Biochemist: The site on this bacterial RloB-like protein mixes aromatic and aliphatic side chains with lysines and polar loops. How does a 76-residue minibinder cover the greasy parts without stranding polar groups?

The target: MMNKKTKPSIQIWCEGKTEEDYFNSLFKYLNYDNVKIDVKNLKNNNSYKNILYGIEKALYIDKLIIVMDLDRAKHDTNELKNLEKLIKHIKKSQDKYLFLTLDDFEDWLRFHFVDNSKNNKTNFYRNLGYSDNKNFKSSTNDLYSQILNKGVCIENAEKYFCNIAVFCNKQCEIDKIR

The starting binder, our first template: MTRAEREELRVRRLARRGARARRAYRARRARRRAARRRRGLDGDDDDEEFEWDPEMKEALESMSFREMIKFILLSV

Here is the predicted structure of the unmutated complex.
């Protein structure tokens, strides 16, 4: 038996830079040092098919968090079938989690702000005080901290995060795609 | 104690329970796979699906996003 254990390895797979920077900033804020956390931006490899393949190739990951939206399933029947396979795999796993955003990730970010439930059409970067998207996108490495500094209503964001199909047991949220 | 401190304690208790359940499931699965191999049966198939007990399932369904992230990180 090994006399010394390495830290458990947790990976978060997400689709883009905004998500990557949000989670890196969030995990820095949470500051749990009992785990090794790696946030992986999937970029162009973000289909549900590619995720299923990546799971087969993933070695030595103790927990996996997958953060995806529903866009591919809404527009591609084969990807819908792949999503269904992914959900089935997640539901029988004790170490994998799927956070499936029903709207885009920036919609979810808007709900971090006080009284923003009525601002569906406002670009998120304006809530942080940016005048254009380019300046925002180049400044996201501390995104969670910037959100907190604006006097965020965390309770609102957590309320609207229920629009994310989370975990093995929330089956009714997929039916909304159809 | 603050609301945030109560939340942290609740999540840590649930995370320890979740970790125990995960270990118990893995031990059962390993025993069943070993028994199948002794009889020459195929061990490729998943034996049983993991399932949380009802109290754990209810607790997980009531968690906020932040609580769930903490649970995942703490239940390793």
């Amino acid at each position: 038996m090994m006399n010394k254990k390495t830290k458990p390895s947790i990976q978060i797979w997400c689709e883009g830079k905004t998500e990557e920077d949000y989670f890196n900033s969030l995990f820095k804020y949470l500051n749990y040092d009992n785990v090794k956390i790696d946030v992986k931006n999937l970029k162009n490899n973000n289909s549900y098919k590619n995720i299923l393949y990546g799971i087969e190739k993933a070695l030595y990951i103790d927990k996996l968090i997958i953060v995806m939206d529903l866009d591919r399933a809404k527009h591609d029947t084969n990807e819908l079938k792949n999503l269904e396979k992914l959900i089935k795999h997640i539901k029988k796993s004790q170490d994998k989690y799927l956070f499936l955003t029903l709207d885009d990730f920036e919609d979810w970010l808007r709900f971090h702000f006080v009284d923003n439930s009525k601002n569906n059409k406002t670009n998120f970067y304006r809530n942080l005080g940016y005048s254009d998207n380019k300046n925002f996108k180049s400044s996201t490495n501390d995104l969670y901290s910037q959100i907190l500094n604006k006097g965020v209503c965390i309770e609102n964001a957590e309320k609207y995060f229920c629009n994310i199909a989370v975990f093995c047991n929330k089956q009714c949220e997929i039916d909304k795609i159809r | 104690m603050t609301r945030a401190e109560r939340e942290e304690l609740r999540v840590r208790r649930l995370a320890r329970r979740g970790a125990r359940a995960r270990r118990a499931y893995r031990a059962r699965r390993a025993r069943r796979r070993a028994a199948r191999r002794r009889r020459g049966l195929d061990g490729d198939d998943d034996d049983e699906e993991f399932e949380w007990d009802p109290e754990m399932k209810e607790a997980l369904e009531s968690m906020s996003f932040r609580e769930m992230i903490k649970f995942i990180l703490l239940s390793v």

Structural biologist: It lays its third helix across the hydrophobic surface, while its first helix and a loop reach the rim. Nothing here is measured: structures and outcomes alike are computed.

Biochemist: In that third helix, Phe65 rests against the target's Phe23, Phe99 and Trp108, and Ile72 against its Ile65, Tyr97 and Phe99. Does F65L+I72V weaken or strengthen the grip?

Structural biologist: It weakens the predicted grip greatly, so the template stays. No reliable pose emerges. Both side chains shrink, perhaps leaving hydrophobic space unfilled.

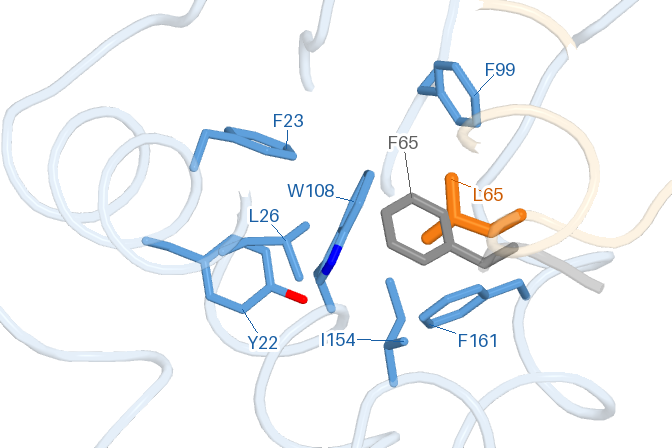
F65L near target Phe23, Phe99 and Trp108, with the old side chain gray, the new one orange and target residues blue. The close-ups each come from a single predicted structure, whose polar contacts are dashed; some don't hold up in repeat predictions, and the text doesn't count them.

Biochemist: Binder Phe50 touches target Gln94, and binder Arg66 forms a salt bridge with target Glu158. Is F50Q+R66F worth pursuing?

Structural biologist: No, predicted binding is far worse. The binder has no dependable placement, so I can't separate losing a ring from swapping a charge for one.

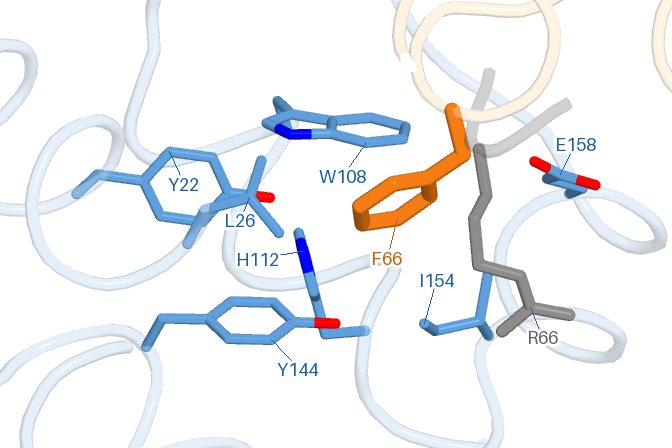
R66F near target Trp108, Tyr144 and Glu158.

Biochemist: Binder Glu49 lies against target Lys92, and binder Ile69 against target Phe99. Would you keep or drop E49K+I69L?

Structural biologist: Drop it; predicted binding suffers badly, and the pose is uncertain. Lysine may repel the target's lysine, or leucine's different branching may fit poorly.

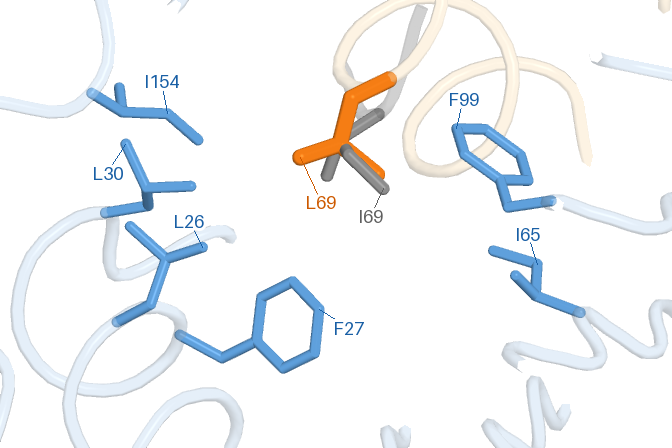
I69L near target Phe27, Ile65 and Phe99.

Biochemist: Binder Glu61 grazes target Lys170, while binder Val76 contacts target Pro8, Ile10, Val35 and Lys63. Is E61R+V76N an improvement?

Structural biologist: Yes, a predicted improvement, and the new template. Arg61 finds no stable partner. Asn76 still touches target Pro8 and hydrogen-bonds to target Lys63, which may suit a polar chain end, though either mutation could be responsible.

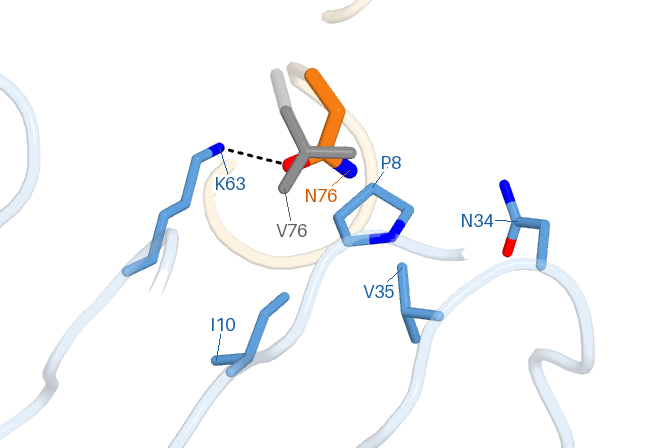
V76N near target Pro8, Ile10 and Lys63.

Biochemist: Binder Glu8 hydrogen-bonds to target Tyr32, and binder Phe65 sits among the target's aromatics. What does E8G+F65W do to the grip?

Structural biologist: It weakens it severely in the prediction, leaving no convincing pose, so we discard it. Tryptophan may be too bulky, and glycine both removes the hydrogen bond and tends to destabilize helices.

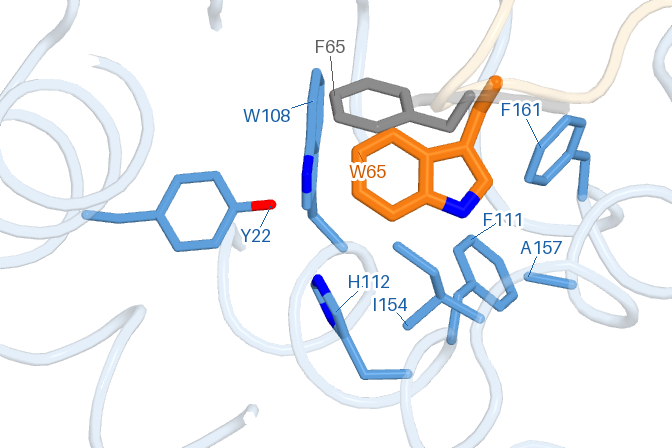
F65W near target Tyr22, Trp108 and Phe161.

Biochemist: Binder Met68 packs against target Phe99 and Val166. Is M68Q worth pursuing?

Structural biologist: Yes, it is predicted to bind better and becomes the template. Gln68 still meets target Phe99, touches target Phe167 and hydrogen-bonds to target Asn163. This lone mutation suggests the spot suits a side chain of methionine's reach with a polar tip.

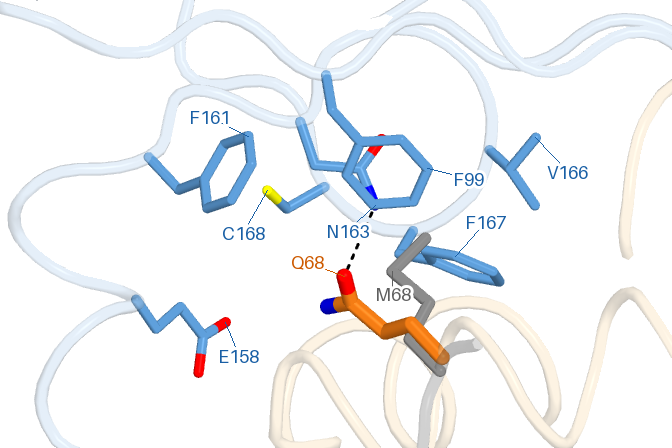
M68Q near target Phe99, Asn163 and Phe167.

Biochemist: Binder Glu8 still bonds to target Tyr32, and binder Tyr25 leans on target Gln94. Keep or drop E8L+Y25H?

Structural biologist: Drop it; predicted binding suffers. Leu8 has no lasting contact, His25 only brushes target Gln94, and binder Arg26 loses its hydrogen bond to that glutamine. The hold on the rim apparently loosens.

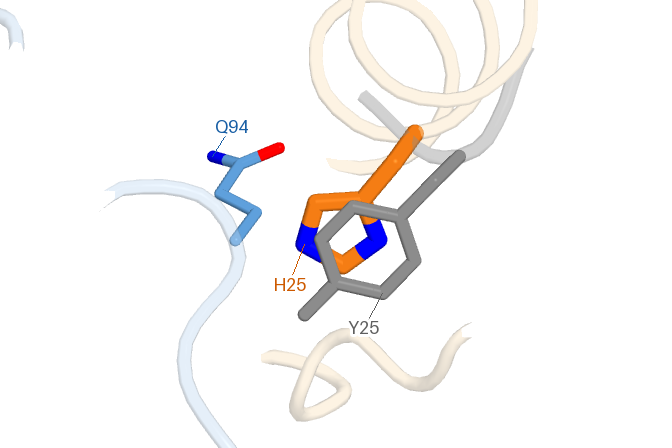
Y25H near target Gln94.

Biochemist: Binder Trp52 skims target Val166, and binder Arg66 now hydrogen-bonds to target Tyr144. Does W52Y+R66V improve on the template?

Structural biologist: Yes, it is a predicted improvement and carries forward. Tyr52 settles against target Phe167, Val66 lightly touches target Tyr22 and Leu26, and binder Arg61 reaches target Lys170. Arginine is evidently dispensable at 66; the smaller side chains may let the binder seat better.

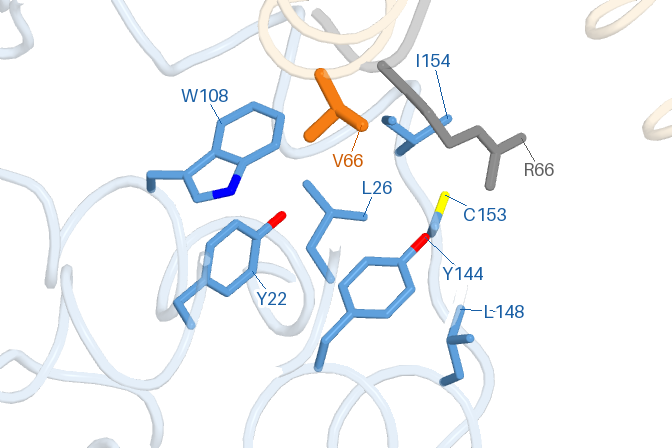
R66V near target Tyr22, Leu26 and Tyr144.

Biochemist: Binder Leu60 covers target Phe167 and Cys168, and binder Lys70 lies along target Leu30. Does L60A+K70E weaken or strengthen the grip?

Structural biologist: The modelled grip is much weaker, so the template stands. With no trustworthy pose, I can only suspect that alanine uncovers the patch or that glutamate brings charge too near the leucine.

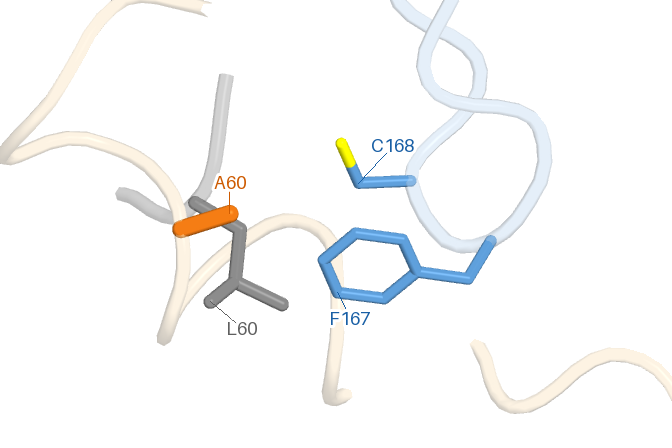
L60A laid onto the template's pose, near target Phe167 and Cys168.

Biochemist: Binder Leu73 nestles among target Ile10, Tyr32 and Ile37. Is L73G worth pursuing?

Structural biologist: No, it is expected to bind far worse. Gly73 scarcely reaches the target, and binder Glu8 loses its bond to target Tyr32. New polar contacts elsewhere don't compensate. Glycine probably empties a hydrophobic pocket and loosens the helix.

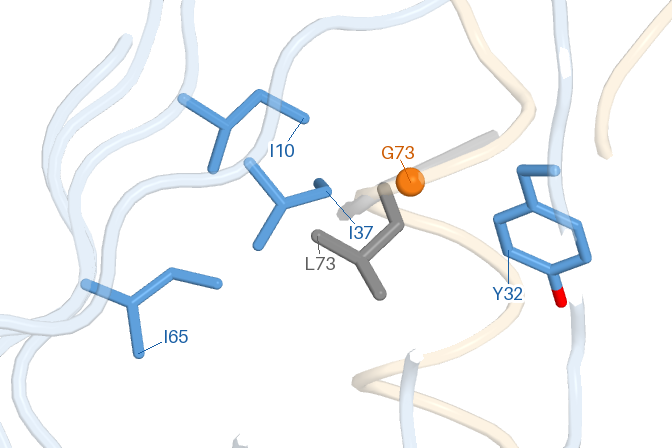
L73G near target Ile10, Tyr32 and Ile37.

Biochemist: Binder Arg12 just reaches target Tyr32, and binder Ile69 rests on target Ile65 and Phe99. Would you keep R12L+I69D?

Structural biologist: Drop it; predicted binding falls sharply, with no settled pose. I suspect the aspartate, since burying a charge against hydrocarbon is costly, but it isn't tested alone.

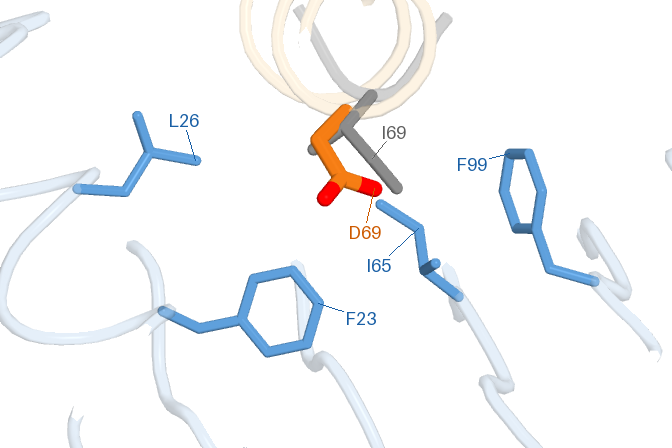
I69D laid onto the template's pose, near target Phe23, Ile65 and Phe99.

Biochemist: Binder Leu60 contacts target Phe167 and Cys168, and binder Phe65 the aromatic cluster. Is L60A+F65L an improvement?

Structural biologist: No, a large predicted step backward. The pose shifts and Ala60 loses steady contact. Leu65 touches target Phe99, Trp108 and Phe111, but not Phe23 or Phe161. Trimming both side chains plausibly lets the binder slide.

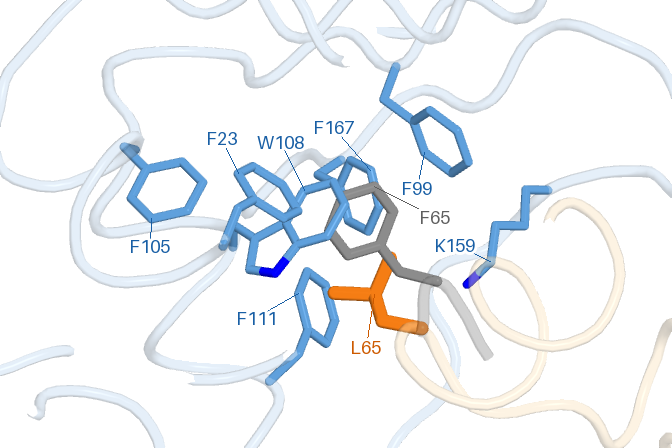
F65L near target Phe99, Trp108 and Phe111.

Biochemist: Binder Val11 has no regular partner, and binder Lys57 grazes target Cys168 and Asn169. What happens to the grip with V11I+K57L?

Structural biologist: The predicted grip strengthens, making this the template. Ile11 also lacks a partner, while Leu57 packs against target Cys168, plausibly extending the hydrophobic cover. Binder Arg22 gains hydrogen bonds to target Tyr97 and the Ser93 backbone, and leaves the like-charged target Lys63, so the benefit may be partly indirect.

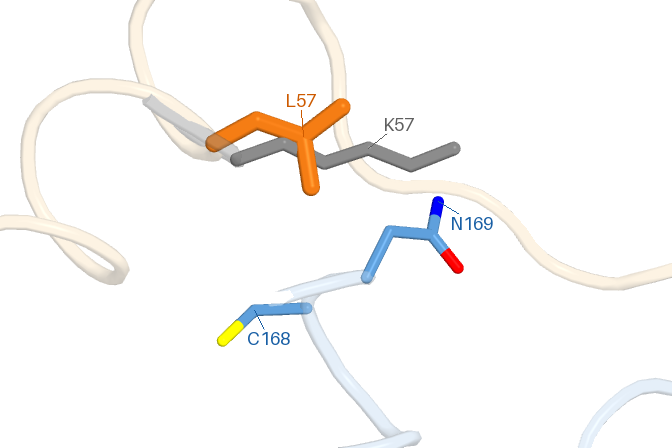
K57L near target Cys168 and Asn169.

Biochemist: Binder Glu8 bonds to and lies against target Tyr32, and binder Arg29 bonds to the backbone of target Lys92. Is E8Y+R29Q worth pursuing?

Structural biologist: Not for binding, which is predicted to be about unchanged; the template stays. Tyr8 preserves the packing without the hydrogen bond, and Gln29 disengages. Binder Asp47 loses a salt bridge to target Lys92 while binder Asp45 gains a hydrogen bond to it, suggesting these contacts are interchangeable.

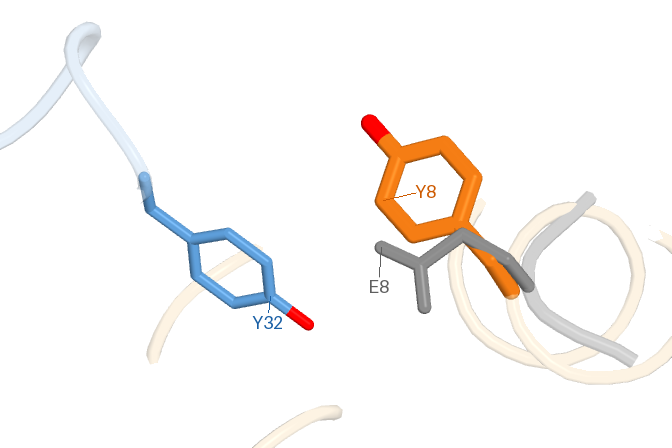
E8Y near target Tyr32.

Biochemist: Binder Lys70 touches target Leu30, and binder Leu73 meets target Ile10, Phe27, Tyr32 and Ile37. Keep or drop K70Q+L73V?

Structural biologist: Drop it; computed binding suffers. Gln70 adds a hydrogen bond to target Tyr32 and Val73 keeps leucine's neighbours, so local contacts don't explain the loss. Valine may fill the pocket less well, and binder Arg22 drifts back toward target Lys63.

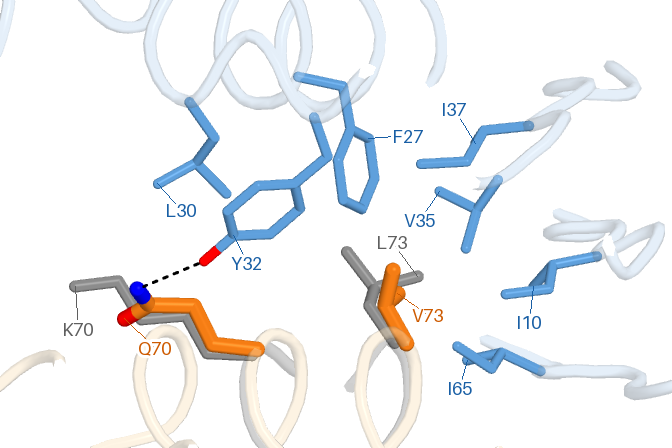
K70Q+L73V near target Ile10, Phe27, Leu30 and Tyr32.

Biochemist: Binder Tyr25 touches target Gln94 and bonds to the target's Lys92 backbone, while binder Phe50 pairs backbone to backbone with target Lys91. Is Y25F+F50I an improvement?

Structural biologist: No, a predicted step backward. Both new residues touch target Gln94, but both hydrogen bonds disappear, and binder Arg22 again nears target Lys63. The tyrosine hydroxyl may help position this rim, though the loop mutation could matter as much.

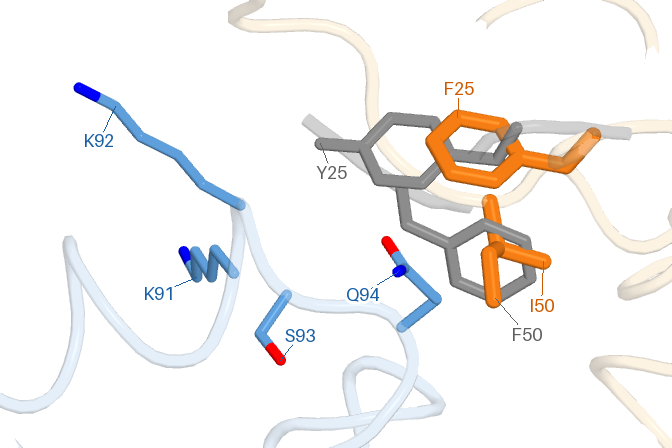
Y25F+F50I near target Lys91, Lys92 and Gln94.

Biochemist: Binder Glu8 holds target Tyr32, and binder Phe65 contacts target Phe23, Phe99 and Trp108. Does E8S+F65L weaken or strengthen the grip?

Structural biologist: It weakens the modelled grip considerably, so we discard it. Ser8 loses its hold, Leu65 misses target Phe23, and binder Arg22 gives up rim contacts. Every mutant with Leu65 fares badly, suggesting the ring matters, although each carries another mutation.

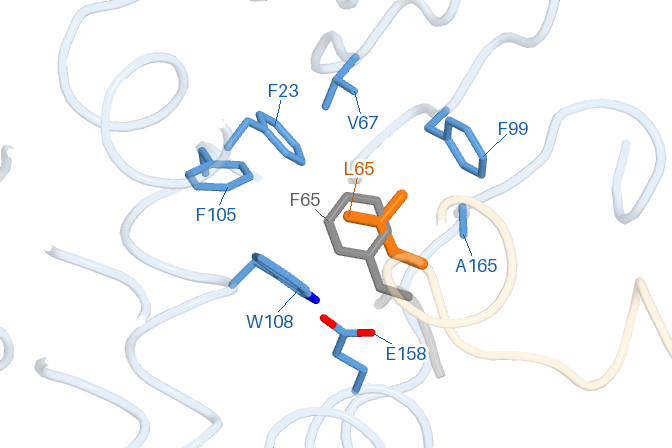
F65L near target Phe23, Phe99 and Trp108.

Biochemist: With binder Glu8 on target Tyr32 and binder Ile69 on target Phe27 and Phe99, is E8D+I69T worth pursuing?

Structural biologist: No, predicted binding is far worse, without a credible pose. Aspartate may be too short, and threonine keeps isoleucine's branching but puts a hydroxyl against aromatic rings.

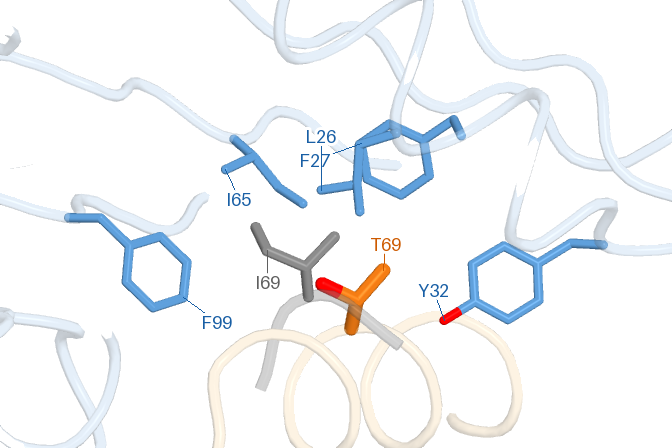
I69T near target Phe27, Ile65 and Phe99.

Biochemist: Which design comes out best?

Structural biologist: The template carrying V11I+W52Y+K57L+E61R+R66V+M68Q+V76N. Its interface is confidently modelled, and its predicted binding is far better than the start's.

Its sequence: MTRAEREELRIRRLARRGARARRAYRARRARRRAARRRRGLDGDDDDEEFEYDPEMLEALRSMSFVEQIKFILLSN

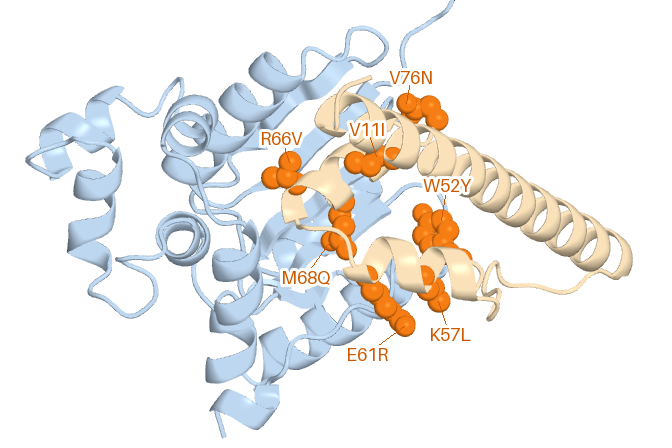
The final complex, with the target pale blue, the binder pale orange and side chains that differ from the start as orange spheres.

Biochemist: So what does this target want from a binder?

Structural biologist: The predictions favor a closely fitted hydrophobic core on the binder's third helix: Phe65 against target Phe23, Phe99 and Trp108, Ile69 against target Phe27 and Phe99, Ile72 against target Ile65 and Tyr97, and Leu73 against target Ile10, Tyr32 and Ile37. Of these, only Leu73 is tested alone. Beside the core, they favor binder Tyr52, Leu57 and Leu60 covering target Phe167 and Cys168, and a small hydrophobic residue at binder position 66.

At the edges, they favor polar groups with partners: binder Gln68 for target Asn163, binder Asn76 for target Lys63, and binder Arg22 and Tyr25 for the target's Lys92 to Tyr97 stretch. Binder position 8 seems to need enough reach to touch target Tyr32. The predictions argue against shrinking or enlarging the core side chains, putting polar groups at binder position 69, or stripping hydrogen-bonding groups from the rim wholesale.